The starting design was a 70-residue minibinder set against a largely loop-built surface of a histone deacetylase from Actinomycetes. All structures and binding effects described here were predicted, and none was measured.

Target sequence: MQQVWYVAYGSNLALDRFRCYLAGGRPAGGARVYPGCRDPRDPERIVGVEIPGGLVFAGASTVWGGGSAFYNPAAPGRVAARAYLVTPDQLGDVAAQEMRREPGGEFARDLAALLPEVDAVHAMGPGRYETVARLGEQDGVPMFTVTHGTIADLEPRAPTLPYLRWIAAGLTEAHGWTAHRVAEYLHSAPGVSDAWTVDELLTLDRDAGGR

Starting binder: EDFNPSESDWQVLYIEHNGKLYTYRWRFTSSGTYYFKLEQDGKTLRKKVEAPTYDDDIVDDVLEELLDQL

A model of the two together, with the target as the first chain:
């Protein structure tokens, strides 16, 4: 397995944010600095995809203080995502940074080695982003994402405005959606619907992408 | 309600604070003990916390406390 699709459904929908996970850097709006991957190269290909399931915003981020996006493959619906053609080692290093582990460490290497063995869903452990989901193929190459294994047990929590702005920017980049479609999509997710109105979500697009 | 491992390897965040880069590490043991480190230029601030379960709010609170000691 020389290449895989990493499928991003949260703030890594935005390419500039995902580049911080690849080449290192600090995404605008936060204090966290990402070390990047061992191989810092941009993805070979980038494509918008839709995957079956739903999103929930839940948990608490040490850096952001609000809920984070989790993909639930068992939920009805469809999730708008972005697939990045990367190496298994790059995916392992991205996942390690999501799990607050070092790129190139044991977790990163174990996840990369696991990918050929994942048929549907495989939990490496009970942590926030250490369940690997196989999402089919794009152009004959398998697609994977990372999520949480027991999403039904998560209590929905509101994400922060900076976090939502990254997701909105990424949805516009990947799918060309209008501000209204982005707002309605995000409003449908648990965690967002209780804290944000569609009208408030319409303002996300005005501040995205170097305004 | 949150992510509650009984024990974890060291977790890490790299934090920019007042123009300096800090390394913030912690782990939680099966005996209910957190070990925290905030490191910069060979200096290390440390803290231990006892709690029955893992809670990310504790991680946030300790980070703020250690940064306030700078």
């Amino acid at each position: 397995m020389q290449q895989v699709w990493y499928v991003a459904y949260g703030s890594n929908l935005a390419l500039d944010r995902f580049r911080c996970y690849l080449a290192g850097g600090r995404p605008a709006g936060g204090a966290r600095v990402y070390p990047g991957c061992r191989d810092p190269r941009d993805p070979e290909r980038i494509v918008g995809v839709e995957i079956p399931g739903g999103l929930v915003f839940a948990g608490a981020s040490t850096v952001w203080g609000g809920g984070s996006a989790f993909y639930n493959p068992a939920a009805p619906g469809r999730v708008a995502a972005r697939a990045y053609l990367v190496t298994p080692d790059q995916l392992g290093d991205v996942a390690a940074q999501e799990m607050r582990r070092e790129p190139g460490g044991e977790f990163a290497r174990d996840l990369a080695a696991l990918l050929p063995e994942v048929d549907a869903v495989h939990a490496m452990g009970p942590g926030r982003y250490e369940t690997v989901a196989r999402l089919g193929e794009q152009d004959g190459v398998p697609m994977f994402t990372v999520t949480h294994g027991t999403i039904a047990d998560l209590e929905p929590r509101a994400p922060t405005l900076p976090y939502l702005r990254w997701i909105a920017a990424g949805l516009t980049e990947a799918h060309g959606w209008t501000a209204h479609r982005v707002a309605e999509y995000l409003h449908s997710a648990p965690g967002v619907s209780d804290a944000w109105t569609v009208d408030e979500l319409l303002t996300l697009d005005r501040d995205a992408g170097g305004r | 309600e949150d992510f509650n491992p009984s024990e974890s390897d060291w977790q890490v965040l790299y934090i920019e604070h007042n123009g300096k880069l800090y390394t913030y590490r912690w782990r939680f043991t099966s005996s209910g003990t957190y070990y925290f480190k905030l490191e910069q230029d060979g200096k290390t601030l440390r803290k231990k916390v006892e709690a029955p379960t893992y809670d990310d709010d504790i991680v946030d609170d300790v980070l703020e406390e250690l940064l306030d000691q700078l």

The binder's first strand lay along the target, its Val12, Tyr14 and Glu16 making backbone hydrogen bonds with target Arg100, Val33 and Ala31, respectively. Salt bridges surrounded this strand: binder Asp9 paired with target Arg101, binder Glu16 with target Arg26, and binder Arg25, on the second strand, with target Glu102. From the binder's helix, Asp56 reached target Arg100 and Arg128. This design was the first reference, the standard against which variants were built and judged until one surpassed it.

## Variant 1

The binder substitutions D2A, F3R and E16R gave a large predicted loss. Binder Arg16 kept the backbone bond to target Ala31 but placed a positive charge beside target Arg26, where there had been a salt bridge. Repulsion is a plausible cause, though the two loop substitutions, which had little target contact, may have contributed.

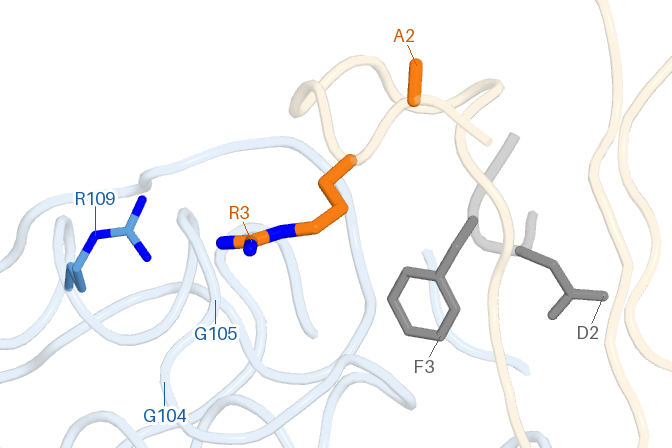
F3R and D2A with target Gly104, Gly105 and Arg109, the old binder overlaid on the new pose (old side chains gray, new ones orange, target residues blue). Only one of the repeated predictions is pictured each time, with dashes for its possible hydrogen bonds; the text follows the consensus of the predictions, so the two can differ.

## Variant 2

With L21I, R25Q and D57I, predicted affinity fell sharply. In the reference, binder Leu21 rested on target Val33, binder Arg25 paired with target Glu102, and binder Asp57 grazed target Ala60. The variant could not be placed reliably, so removal of the Arg25 charge is only a suspected cause.

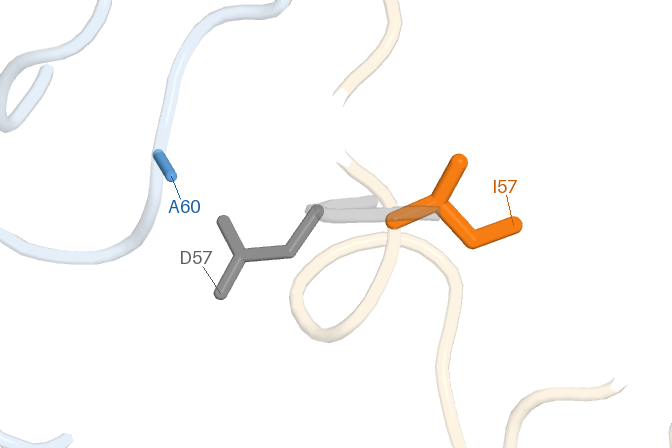
D57I with target Ala60, the variant overlaid on the reference pose.

## Variant 3

E1D, W10A and D61S produced a predicted gain and were carried forward. None of the new residues held a steady target contact, but the binder shifted: its Gln11 gained a hydrogen bond to the backbone of target Met99, and its Asp60 a salt bridge with target Arg100. Removing bulky binder Trp10, which had only brushed target Arg100 and Arg101, may have allowed this resettling.

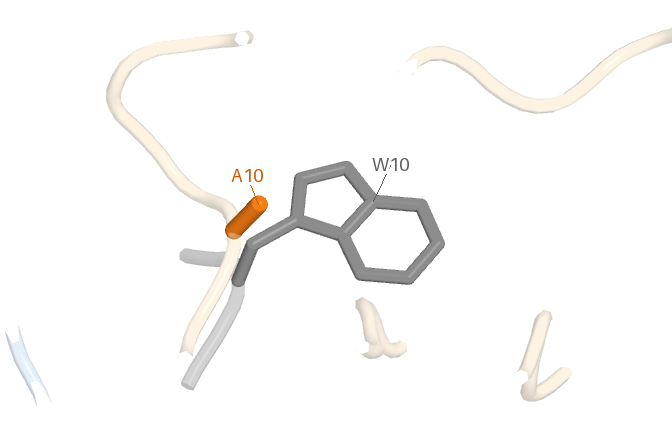
W10A, with no target residue near enough to draw.

## Variant 4

Predicted affinity fell with Y14R and S61N. Binder Arg14 kept the backbone bond and turned a hydrogen bond with target Glu102 into a salt bridge, but lost the ring's packing against target Val33 and Pro35. Binder Asp56 also lost its bridge to target Arg100, while binder position 61 stayed out of contact. The new charge pair apparently could not replace an aromatic surface.

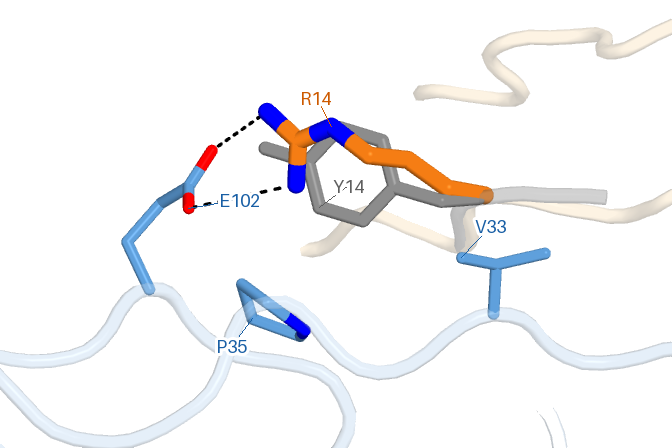
Y14R with target Val33, Pro35 and Glu102.

## Variant 5

S8D, L21F and L63K brought a large predicted loss. Binder Leu63 had nestled against target Trp64, which the charged lysine hardly reached. Binder Asp8 approached the like-charged target Glu106, binder Phe21 still met target Val33, and the bridge from binder Asp60 to target Arg100 disappeared. Several of these changes could have been costly.

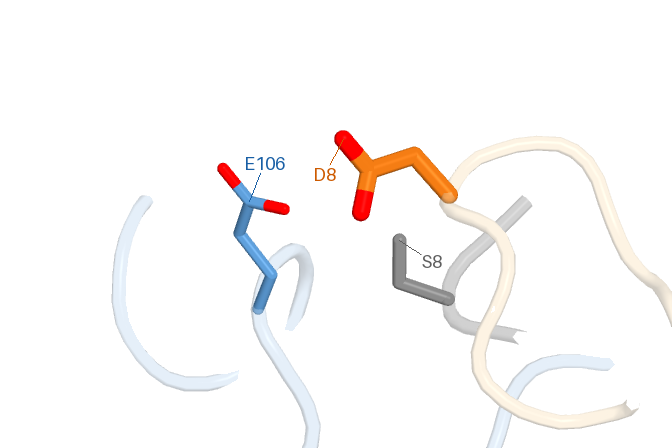
S8D with target Glu106.

## Variant 6

Combining Q11V, L63I and E64N lowered predicted affinity steeply. Binder Val11 still lay against target Arg100 but had no side-chain amide to bond with the backbone of target Met99, a likely cost. On the helix, binder Ile63 retained packing with target Trp64, and binder position 64 remained marginal.

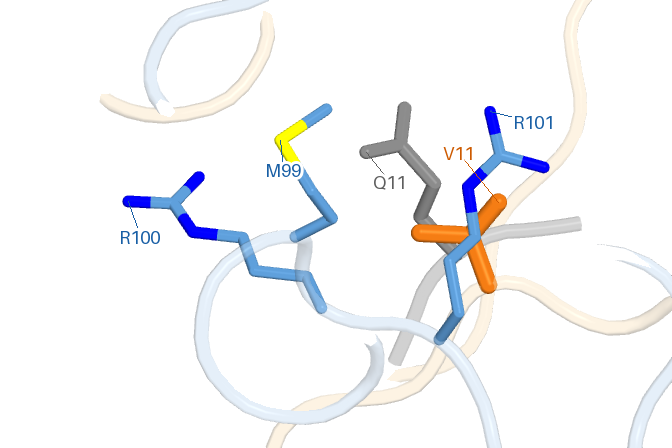
Q11V with target Met99, Arg100 and Arg101.

## Variant 7

Q11L, Y24L and D56E led to a predicted loss. Binder Leu11 leaned on target Arg101 and, like valine, gave up the bond to target Met99. Binder Glu56 bridged to target Arg128 but no longer to Arg100, suggesting that the acid's length mattered as well as its charge. Binder position 24 had no lasting target contact in either form.

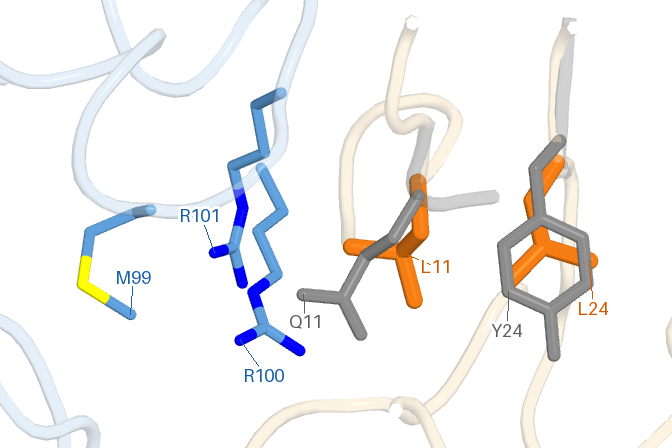
Q11L and Y24L with target Met99, Arg100 and Arg101.

## Variant 8

With E7P and A10S, predicted affinity rose, and this variant became the reference. Binder Pro7 only skimmed target Glu102, binder Ser10 made no steady contact, and binder Val12 lost its packing against target Arg101. The contacts do not explain the gain, although proline might have helped by stiffening the loop before the first strand.

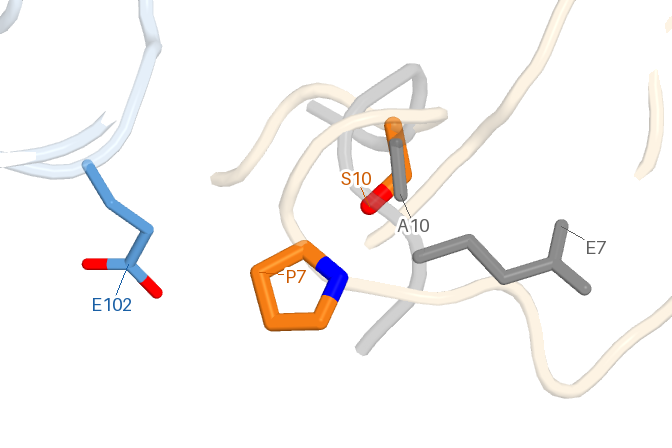
E7P and A10S with target Glu102.

## Variant 9

L21M, R25N and D56N caused a large predicted loss, leaving no dependable pose. The substitutions neutralized two binder residues that had formed salt bridges, Arg25 with target Glu102 and Asp56 with target Arg128. Asparagine can hydrogen-bond but cannot supply a countercharge, which may explain the result.

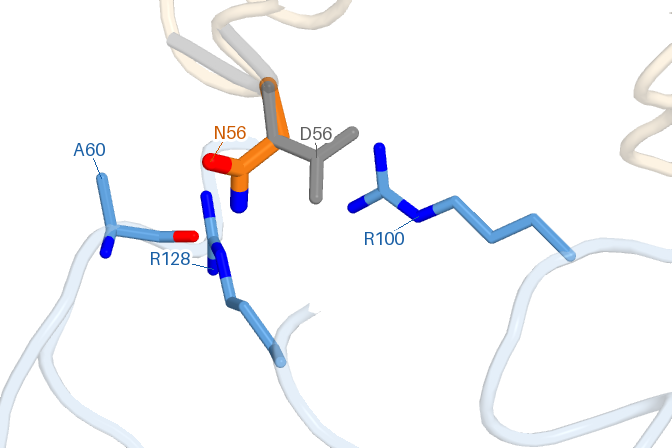
D56N with target Ala60, Arg100 and Arg128, the variant overlaid on the reference pose.

## Variant 10

After D56N, D57E and D60T, predicted affinity dropped far below the reference. The binder moved, and two salt bridges gave way to hydrogen bonds, from binder Asn56 to target Arg100 and from binder Thr60 to the backbone of target Thr62. Binder Glu57 found no steady partner. The target's arginines seemed better served by acids at binder positions 56 and 60.

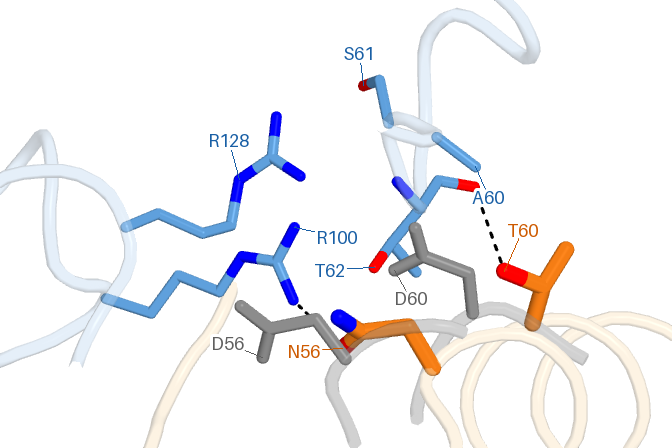
D60T and D56N with target Ala60, Ser61, Thr62, Arg100 and Arg128.

## Variant 11

The pair R25M and E64S yielded a large predicted loss. Binder Met25 let go of target Glu102, and binder Asp60 lost its bridge to target Arg100. A new hydrogen bond from binder Ser64 to target Trp64, and extra packing around target Glu102, apparently did not make up for two missing charge pairs.

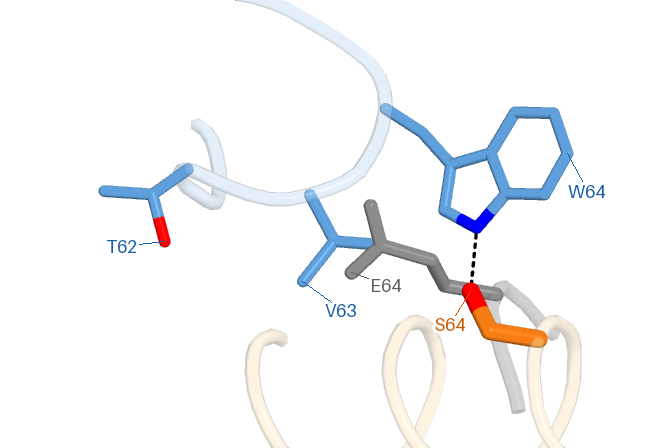
E64S with target Thr62, Val63 and Trp64.

## Variant 12

P5A and Y54P reduced predicted affinity. Neither binder loop position had a steady target contact before or after, so the interface offers no explanation. Proline restricts the backbone, and removing one while adding another may have altered the binder's own shape.

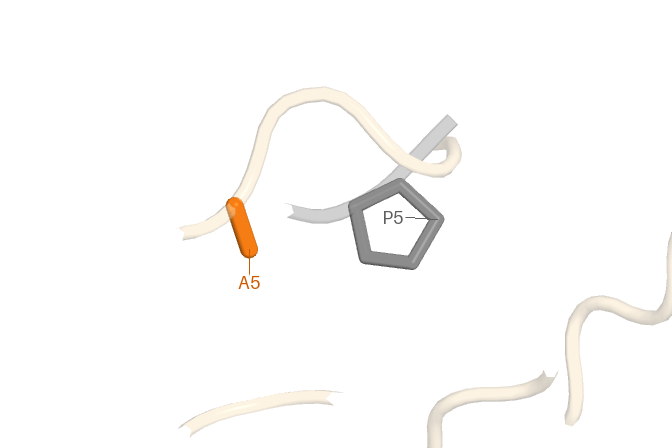
P5A, with no target residue close enough to show.

## Variant 13

S8D, E16L and T44V gave a predicted gain and together defined the new reference. Binder Leu16 surrendered the salt bridge with target Arg26 but kept both the packing against it and the backbone bond to target Ala31. Arginine's hydrocarbon stem can suit such a nonpolar neighbor. Binder Asp8 bonded to the backbone of target Glu106 despite their like charges, while binder Val44 stayed out of contact. S8D had also appeared in variant 5, a reminder that a group's outcome does not settle the value of each member.

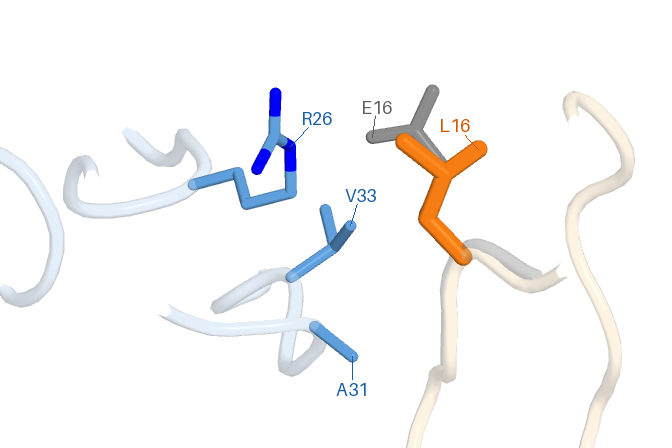
E16L with target Arg26, Ala31 and Val33.

## Variant 14

With Y14D, L16V and D56G, predicted affinity fell heavily. Binder Asp14 lost the tyrosine's contacts with target Pro35 and Glu102, and binder Gly56 had no side chain to pair with target Arg100 and Arg128. The pose shifted, breaking the hydrogen bonds from binder Asp8 and Gln11. Binder positions 14 and 16 kept their backbone bonds, suggesting that strand pairing alone was insufficient.

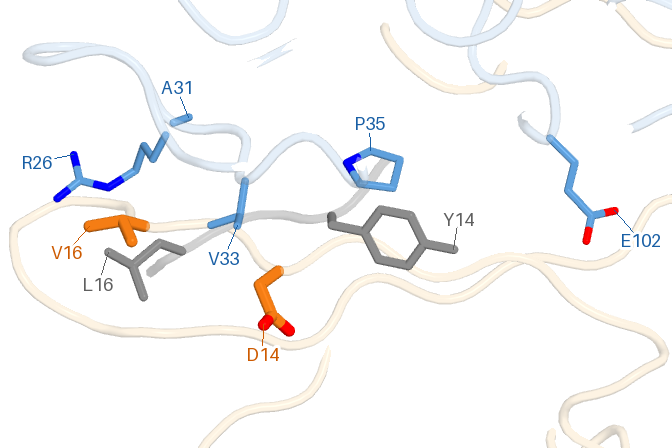
Y14D and L16V with target Arg26, Ala31, Val33, Pro35 and Glu102.

## Variant 15

L16M and R25E resulted in a large predicted loss. Binder Met16 preserved leucine's contacts and added one with target Val33. The likelier cause was therefore the charge reversal at binder position 25, which replaced the partner of target Glu102 with another acid and ended the contact.

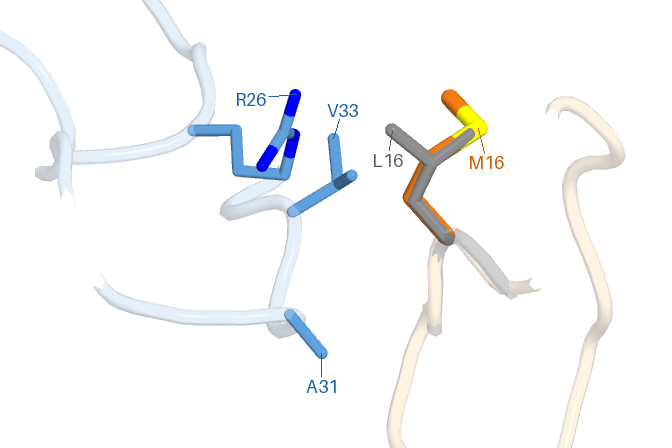
L16M with target Arg26, Ala31 and Val33.

## Variant 16

L13V, Y14F and R25Q sent predicted affinity sharply down, and no trustworthy pose emerged. In the reference, binder Leu13 lay against target Arg32 and Arg100, while binder Tyr14 and Arg25 both engaged target Glu102. Removing the hydroxyl and the positive charge together probably deprived that glutamate of both polar partners.

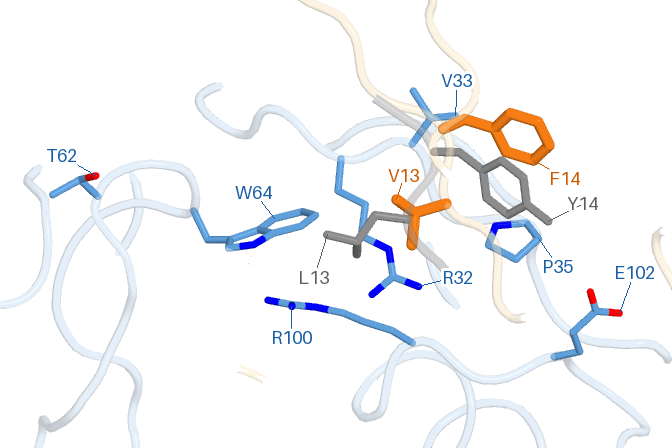
Y14F and L13V with target Arg32, Val33, Pro35, Thr62, Trp64, Arg100 and Glu102.

## The resulting design

Variant 13 was the best overall, with a large predicted gain over the start and a confidently modelled interface. It carried E1D, E7P, S8D, W10S, E16L, T44V and D61S.

Final binder: DDFNPSPDDSQVLYILHNGKLYTYRWRFTSSGTYYFKLEQDGKVLRKKVEAPTYDDDIVDSVLEELLDQL

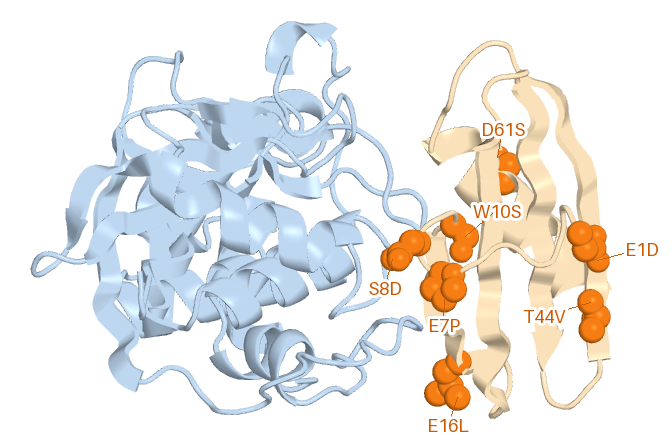
The whole final complex, with the target pale blue, the binder pale orange and side chains that differ from the start as orange spheres.

Because substitutions always came in groups, preferences at single positions remain inferences. The predictions favored a first strand paired with the target backbone through binder positions 12, 14 and 16. Along it, they favored glutamine at 11 to bond with target Met99, and tyrosine at 14 to cover target Val33 and Pro35 while reaching Glu102. Leucine at binder position 16 suited target Arg26, and binder Leu13, Leu21, Trp26 and Leu63 supplied further nonpolar packing.

Around the strand, the predictions favored complementary charges: binder Asp56 and Asp60 facing target Arg100, with the former also reaching target Arg128, and binder Arg25 facing target Glu102. Every variant that replaced binder Arg25 suffered a large predicted loss. Also disfavored were designs with a nonpolar residue at binder position 11, a positive charge at 16 or 63, or any tested replacement at 14, 56 or 60. The predicted gains came from changing position 16 and peripheral residues while these anchors stayed intact.